# An antibody against the charged and aromatic surface of elongation factor Ts

This site on elongation factor Ts from Candidatus Giovannonibacteria mixes phenylalanine rings with acidic and basic side chains. An antibody must cover the greasy parts without stranding a charge or polar group that would otherwise be solvated. The structures and binding effects described here all come from computation, not from measurement.

Target: MADLSKELIQELRAKTGVSVMAIKKALDKTGGDTKKALEFLKDEASIVAAKKSDRETKAGIIQSYIHSGRIGVLVKLRCETDFVAKNEEFQTLAREIAMQIASSEAEDVRSLMNEQYIRNPSLSVSQYLKEAIGKFGENIEIAAFQKLEL

Starting antibody Fv: VH: QVQLVQSGAEVKKPGSSVKVSCKASGGDFNDHIISWVRQAPGQGLEWMGGILGRFNLTNYAQKFQGRVTITADESTSTAYMELSSLRSEDTAVYYCARRPPYDDRSSSSSLLSLDIWGQGTTVTVSS VL: QSALTQPASVSASPGQSITISCTGTSSDVEDYDAFSWYQQHPGKAPKLLIFDVSKRLSGVSHRFSGSKSGNTASLTISGLQAEDEADYYCASSGEGEGGVFGTGTKVTVL

Computed backbone of the complex, before any changes:
């Protein structure tokens, strides 16, 4: 295997946020092919999410979204620590999920999880959450939501 | 046994910046939350912010938002805290401290369960 | 504007017990449900004693115990010894971003 370029590692780290060691492993396994390395890392994110799925989620936030005064959503998004719960990117995740619910006809979390994610239709809501678990390094659950419509 | 070793004391002029390092040794850096806590002379402890080193996820106390930048270099197991626009009131000892990773026997959701502390870095701001 | 208020000082003789209170300021909503306690000797970094209200860190003397009622946490030091003379801080995540430390209590052993 040729030596891995520092620029390739930095590029992949900027795109994915994963550790340098995970990026080096991905590049090594894929012969330095950045597109294949990205696919490898996405598959690893799903494996990480599965491994964390049993961890207790004692922290979280309740986030709201109001659409034009006509649709109101509350979502309860749980995570493991208050550090993640208070992080701005986690709060943005909760708002994105609330916005998904606002445009959804899902009546429960299970149905919501199977929906195509509106802002990236190549993902289900379930897959979007798995990517978030890989990003934050904690188990994350959509615990509940409520929706009101005029 | 994990140790956090900080960079040495600094003397700074008002309006300048300081960057303090915190190197973890003897343990895994990836899943730890590293917090920065300061203590002015004769005063209490003040949480400034923290970072989850794996993804450079940061939280800052509102008092320091806009002046503090916390970063990590995973390859060297080192966290950094940079405080800009220094004033005499920023004279303090600056500590880094670690929250341990998830442990299902004693899982705590609190970010202020900081079990390992660095030795402290004295920053003096004088005109 | 969450804050954790502690008494400024507490003193007692060796062998006595003391209790240090740590009270959150938000009376409308209970925002503090996990508390930690730290001991700090002069010139040294803080040392974690108690986390999650009442859980003692491994290696910490059983003379230290923690409890909570509402937004008030308490640290009790039984059988007070000369080396217990230090500053003590409570801490919690509270409301808002990040964590908050209490105002600190100086314990003097007479």
């Amino acid at each position: 295997m040729a030596d891995l370029s520092k620029e390739l590692i930095q590029e992949l780290r900027a795109k994915t946020g994963v550790s340098v060691m995970a990026i080096k492993k991905a590049l090594d396994k894929t012969g330095g092919d950045t597109k294949k390395a990205l696919e490898f890392l996405k598959d690893e994110a799903s494996i990480v999410a599965a491994k964390k799925s049993d961890r207790e989620t004692k922290a979280g936030i309740i986030q709201s979204y109001i659409h034009s005064g006509r649709i109101g959503v509350l979502v309860k998004l749980r995570c493991e620590t208050d550090f993640v719960a208070k992080n701005e990117e986690f709060q943005t995740l909760a708002r994105e999920i609330a916005m998904q619910i606002a445009s959804s006809e899902a009546e429960d979390v299970r149905s919501l999880m199977n929906e195509q994610y509106i802002r990236n239709p190549s993902l289900s809501v379930s897959q979007y959450l798995k990517e978030a678990i890989g990003k934050f390094g904690e188990n994350i659950e959509i615990a509940a939501f409520q929706k009101l419509e005029l | 046994q994990v140790q956090l070793v900080q960079s040495g004391a600094e003397v700074k002029k008002p309006g300048s910046s300081v960057k303090v390092s915190c190197k973890a040794s003897g343990g895994d850096f990836n899943d730890h939350i590293i917090s920065w806590v300061r203590q002015a002379p004769g005063q209490g402890l003040e949480w400034m912010g923290g970072i989850l080193g794996r993804f450079n996820l940061t939280n800052y106390a509102q008092k320091f938002q806009g002046r503090v930048t916390i970063t990590a270099d995973e390859s060297t197991s080192t966290a950094y805290m940079e405080l800009s626009s220094l004033r005499s009131e920023d004279t303090a000892v600056y500590y880094c401290a670690r929250r341990p990773p998830y442990d299902d026997r004693s899982s705590s959701s609190s970010l202020l369960s900081l079990d390992i502390w660095g030795q402290g870095t004295t920053v003096t701001v004088s005109s | 504007q969450s804050a954790l208020t502690q008494p400024a000082s507490v003193s007692a003789s060796p062998g006595q017990s003391i209790t240090i209170s740590c009270t959150g300021t938000s009376s409308d909503v209970e925002d503090y449900d996990a508390f930690s306690w730290y001991q700090q000797h002069p010139g040294k970094a803080p040392k974690l004693l108690i986390f999650d209200v009442s859980k003692r860190l491994s290696g910490v003397s059983h003379r230290f115990s923690g409890s909570k009622s509402g937004n008030t946490a308490s640290l009790t030091i039984s059988g007070l010894q000369a080396e217990d003379e230090a500053d003590y801080y409570c801490a919690s995540s509270g409301e808002g971003e990040g964590g908050v430390f209490g105002t600190g209590t100086k314990v003097t052993v007479l």

Numbering runs sequentially along each chain, rather than by an antibody convention. In the starting model, heavy-chain CDR-H2 lies against target F83, N87 and F136, while CDR-H3 reaches target R55, K58 and the stretch from T81 to F83. Light-chain CDR-L3 hydrogen-bonds to target D82 and K86. Each variant is built on the running best and compared with it.

## The loops around target D82

Heavy-chain S110->T is predicted to leave binding about the same. Serine and threonine both only graze target D82, so the added methyl group apparently has little to act on. The starting design remains the running best.

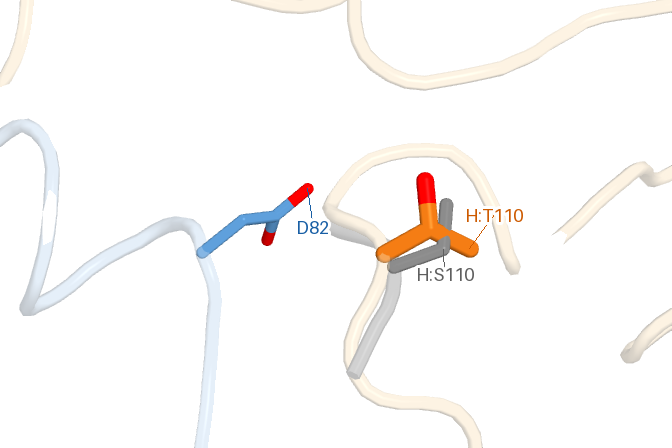
Heavy-chain S110->T beside target D82, with the old side chain gray, the new one orange and target residues blue. Here and below, any dashes link polar atoms that lie close in one sampled model; the discussion ignores those that don't recur across predictions.

Heavy-chain Y102->H, also in CDR-H3, is neither favored nor disfavored by the calculation. Tyrosine rests against target R55, whereas histidine lies against target E80 and hydrogen-bonds to R55 through its own backbone. This looks like an even trade, and tyrosine stays.

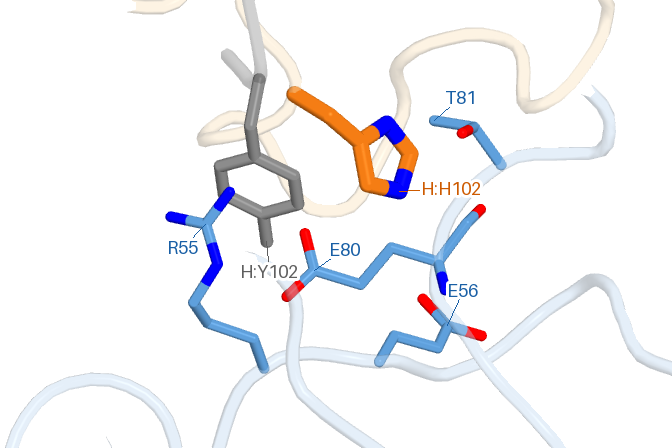
Heavy-chain Y102->H with target R55, E56, E80 and T81.

Heavy-chain S109->V/S110->T with light-chain G94->R/G96->N is expected to reduce affinity and is dropped. Originally, heavy-chain S109 makes a backbone-to-backbone hydrogen bond with target D82, and both light-chain glycines bond to target K86 through their backbones. The variant cannot be placed reliably, so its contacts are unknown. Replacing glycines may strain the loop, and arginine would bring positive charge near a lysine, but only the threonine has been tested alone.

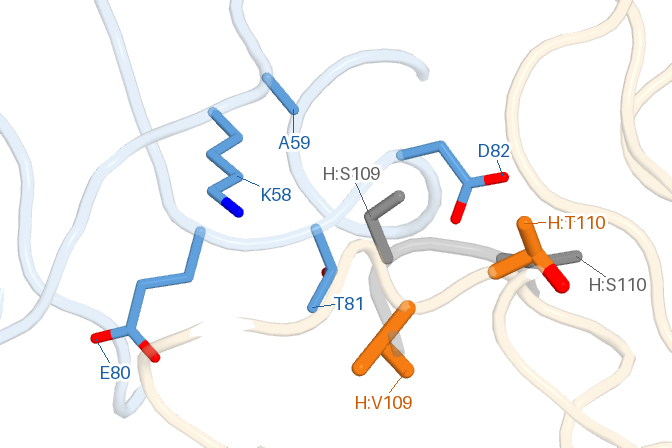
Heavy-chain S109->V/S110->T with target K58, A59, E80, T81 and D82.

Heavy-chain N59->S/S109->Y/L111->N with light-chain S93->T is strongly disfavored by the calculation and is also discarded. In the running best, heavy-chain N59 hydrogen-bonds to target N87 and the backbone of F83, heavy-chain L111 covers the F83 ring, and the other two positions bond to target D82. Again no dependable pose emerges. Disturbing so many neighbors of one short segment may be too much, though no single mutation can be blamed.

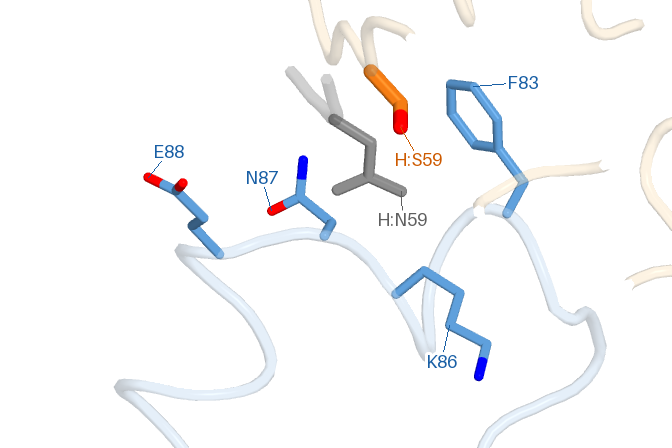
Heavy-chain N59->S with target F83, K86, N87 and E88.

## Target F136 and K52

Heavy-chain L57->I is predicted to boost binding greatly and becomes the running best. Leucine in this CDR-H2 position lies against target F136; isoleucine keeps that contact and adds target N87. The two are isomers, but isoleucine branches closer to the backbone, which may fit this space better. Elsewhere, heavy-chain D31 in CDR-H1 gains a salt bridge with target K52, so part of the benefit may come from how the whole antibody settles.

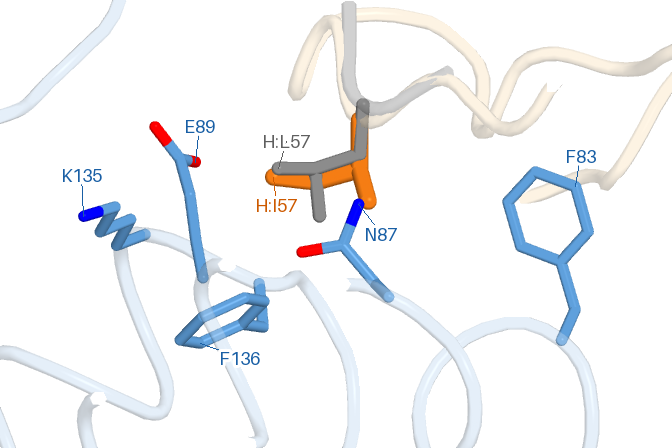
Heavy-chain L57->I, with the old binder laid onto the new pose, among target F83, N87, E89, K135 and F136.

With heavy-chain D31->V, affinity is expected to fall sharply. The salt bridge to K52, on a target helix, disappears, and valine finds no lasting contact in its place. The charge pair therefore seems important, and aspartate is retained.

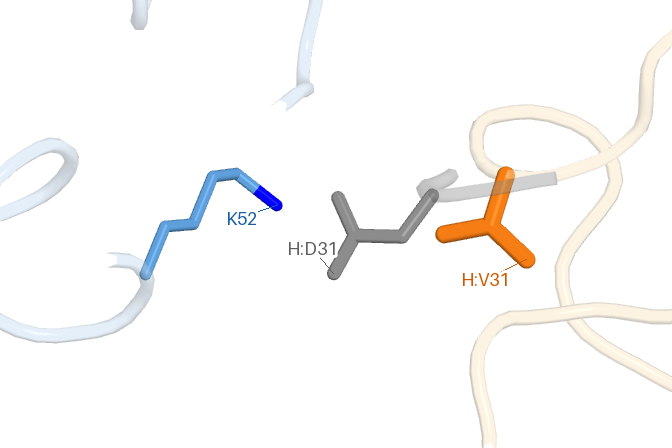
Heavy-chain D31->V near target K52.

The calculation disfavors heavy-chain F55->L. Phenylalanine spreads across target V48, F136 and G137, while leucine reaches only F136. Hydrophobic character alone seems insufficient: a broad, flat ring can also lie over the backbone that a glycine leaves exposed. Phenylalanine stays.

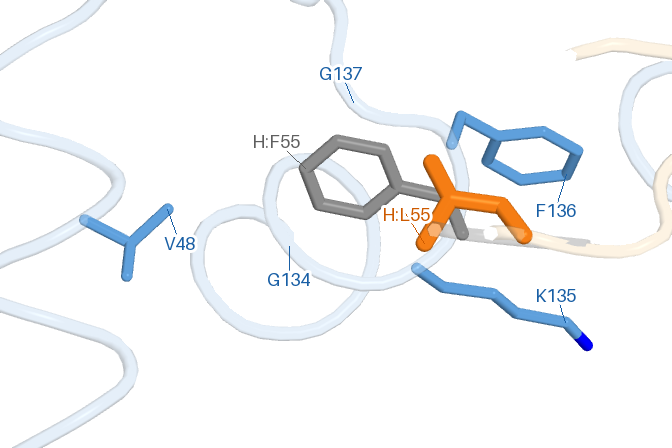
Heavy-chain F55->L with target V48, G134, K135, F136 and G137.

Heavy-chain D31->K is predicted to diminish binding severely and is set aside. It removes the acidic partner of target K52, and the resulting pose is too uncertain to read. Repulsion between lysines is plausible, but valine also fares badly here, so losing the carboxylate is the simplest explanation for both.

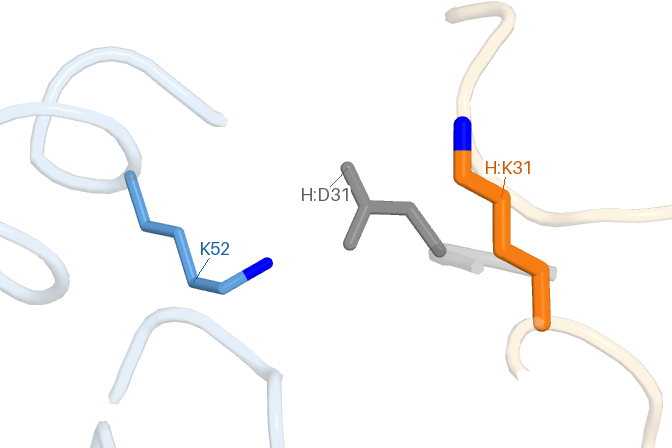
Heavy-chain D31->K near target K52.

## The surface from target T81 to E138

Heavy-chain L52->K/T58->K/R99->L/L111->I is expected to enhance affinity, and all four mutations enter the running best. Heavy-chain L52 only skims the target around F83 and F136, whereas lysine forms a salt bridge with target E138 and a hydrogen bond to the backbone of G137. Its long, amine-tipped side chain suits a loop offering both a carboxylate and a carbonyl. Heavy-chain position 58 keeps its backbone hydrogen bond to target N87.

In CDR-H3, heavy-chain L99 sits against target T81, which arginine scarcely reaches in the preceding model. Heavy-chain I111 gives up leucine's backbone bond to target D82 but nestles against both D82 and F83, and heavy-chain I57 now meets F83 too. Better polar pairing and closer packing could both contribute, and their shares cannot be separated.

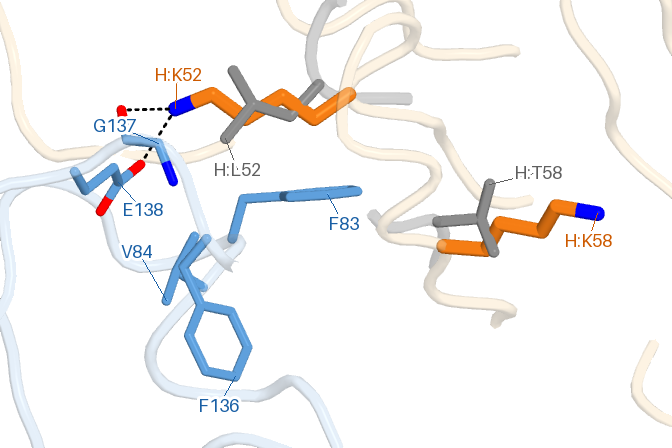
Heavy-chain L52->K/T58->K with target F83, V84, F136, G137 and E138.

Heavy-chain I57->L/K58->T/D104->G/I111->E is disfavored by the calculation and is not kept. Back as leucine, heavy-chain position 57 loses target F83 and N87, holding only F136. Threonine preserves the backbone bond to N87, and the new glycine merely brushes target E56. Heavy-chain E111 gains a salt bridge with target K86 but sits close to the like charge of D82.

Elsewhere, heavy-chain K52 loses its bond to target G137, heavy-chain L99 leaves target T81, and heavy-chain Y102 rearranges its contacts. The added salt bridge apparently cannot offset these combined changes.

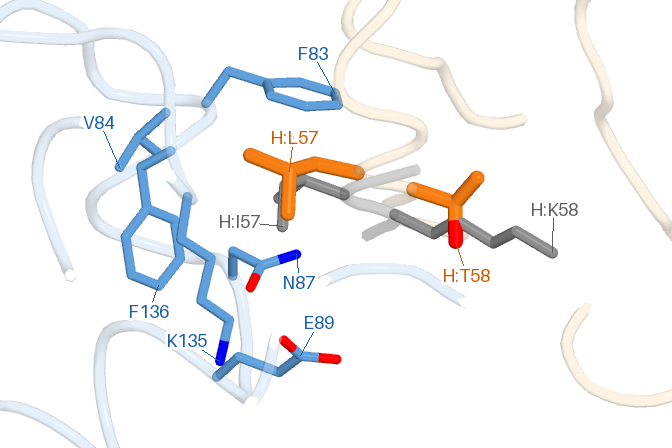
Heavy-chain I57->L/K58->T with target F83, V84, N87, E89, K135 and F136.

For heavy-chain F55->G/N59->H/S108->L with light-chain G96->E, the prediction is greatly diminished binding, so the running best stands. Glycine removes the ring lying on target F136 and G137. Histidine keeps the hydrogen bond to the target F83 backbone but not the one to N87, and heavy-chain K58 loses its N87 bond too. Heavy-chain K52 switches from the backbone of target G137 to that of F136. The new leucine has no persistent contact, and the glutamate only grazes target K86, which makes the CDR-H2 changes the likelier cause.

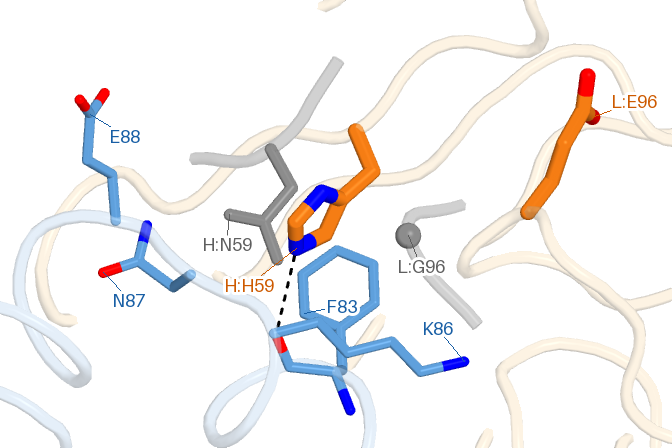
Heavy-chain N59->H and light-chain G96->E with target F83, K86, N87 and E88.

Heavy-chain I33->F/K52->H/F55->R/N59->S is expected to reduce affinity substantially and is not carried forward. Phenylalanine keeps target F83 but loses T81, and the shorter histidine makes neither of lysine's links to target G137 and E138. Arginine still lies against target F136 and G137, while serine retains the F83 backbone bond but lets go of N87. The pose shifts, giving CDR-H3 new backbone bonds to target D82 while costing it contacts with R55, E56 and T81. With so much moving, the loss cannot be assigned to one mutation.

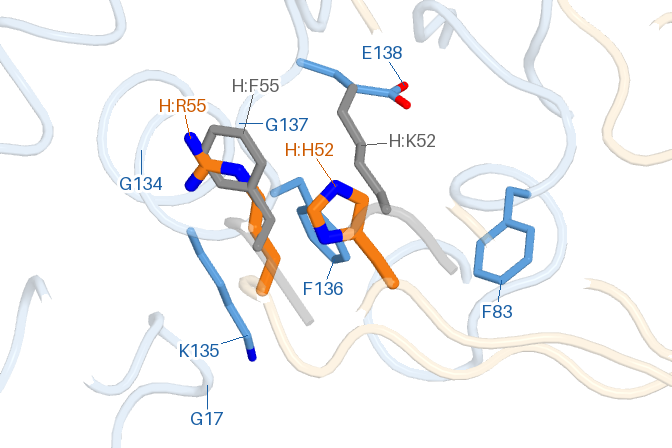
Heavy-chain F55->R/K52->H with target G17, F83, G134, K135, F136, G137 and E138.

## The light-chain rim

Light-chain E95->D leaves predicted binding essentially unchanged. Either acid makes only glancing contact with target K86, so side-chain length seems to matter little. Glutamate remains.

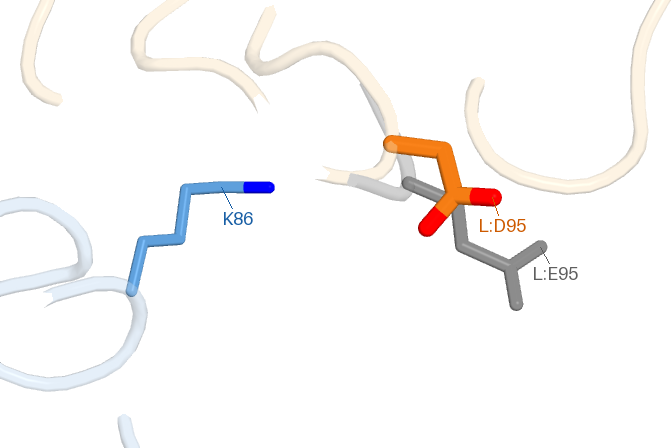
Light-chain E95->D near target K86.

The calculation is indifferent to light-chain E30->G. Neither residue at this CDR-L1 position engages the target consistently, which fits the lack of effect. The running best is unchanged.

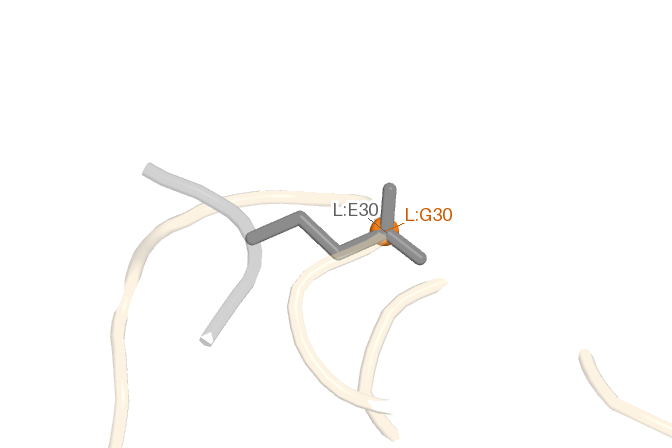
Light-chain E30->G, with no target residue close enough to be drawn.

## CDR-H2 and the target G137 loop

Heavy-chain K52->L/F55->L/N56->G/K58->T is predicted to diminish binding markedly and is discarded. Leucine at heavy-chain position 52 cannot make the polar links to target G137 and E138, and leucine at 55 holds target F136 but loses G137. Glycine gives up a faint contact with target R13, threonine keeps the backbone bond to target N87, and heavy-chain I57 slips off target F83. Since heavy-chain F55->L is disfavored alone, it probably contributes, with the lost salt bridge a plausible further cost.

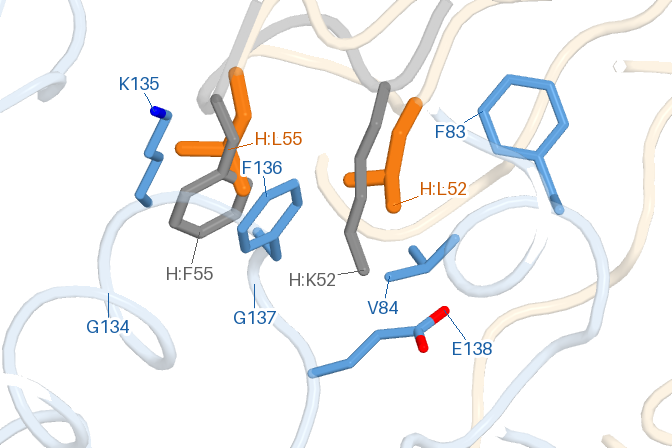
Heavy-chain F55->L/K52->L with target F83, V84, G134, K135, F136, G137 and E138.

## What this surface asks of a binder

The best design overall carries heavy-chain L52->K/L57->I/T58->K/R99->L/L111->I and an unchanged light chain. It is predicted to bind far better than the start, and its interface is modelled with confidence.

Its sequence: VH: QVQLVQSGAEVKKPGSSVKVSCKASGGDFNDHIISWVRQAPGQGLEWMGGIKGRFNIKNYAQKFQGRVTITADESTSTAYMELSSLRSEDTAVYYCARLPPYDDRSSSSSILSLDIWGQGTTVTVSS VL: QSALTQPASVSASPGQSITISCTGTSSDVEDYDAFSWYQQHPGKAPKLLIFDVSKRLSGVSHRFSGSKSGNTASLTISGLQAEDEADYYCASSGEGEGGVFGTGTKVTVL

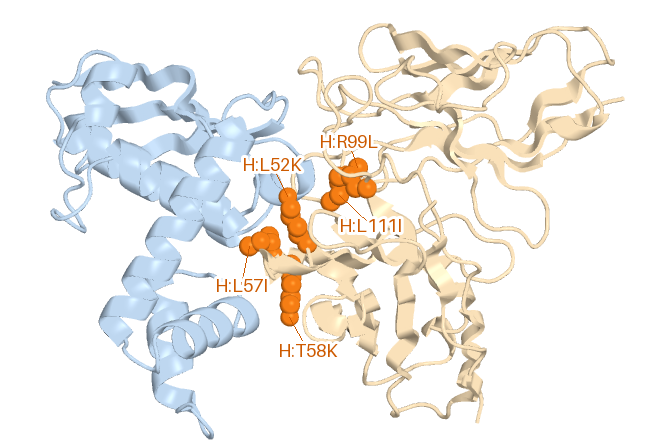
The whole final complex, with the target pale blue, the binder pale orange and side chains that differ from the start as orange spheres.

The predictions favor closely fitted nonpolar side chains over target F83 and F136, with complementary charges around them. The clearest preferences, from single mutations, are in the heavy chain: isoleucine over leucine at 57, phenylalanine over leucine at 55, and aspartate at 31 opposite target K52.

Support is less direct for heavy-chain K52 against target G137 and E138, and for heavy-chain L99 and I111 against target T81 to F83, because these arrive together. Heavy-chain N59, which bonds to both target F83 and N87, also looks worth preserving, although it is only ever replaced alongside other mutations. Target D82 and K86 are held largely through the backbones of CDR-H3 and CDR-L3, with help from light-chain S93, so those loops probably need to keep their shape. The substitutions tried singly at heavy-chain 102 and 110 and light-chain 30 and 95 make little predicted difference.

The calculations argue against removing the acid opposite target K52 or shrinking the ring over target F136 and G137. More tentatively, they discourage placing an acid beside target D82 or changing several of its neighbors at once.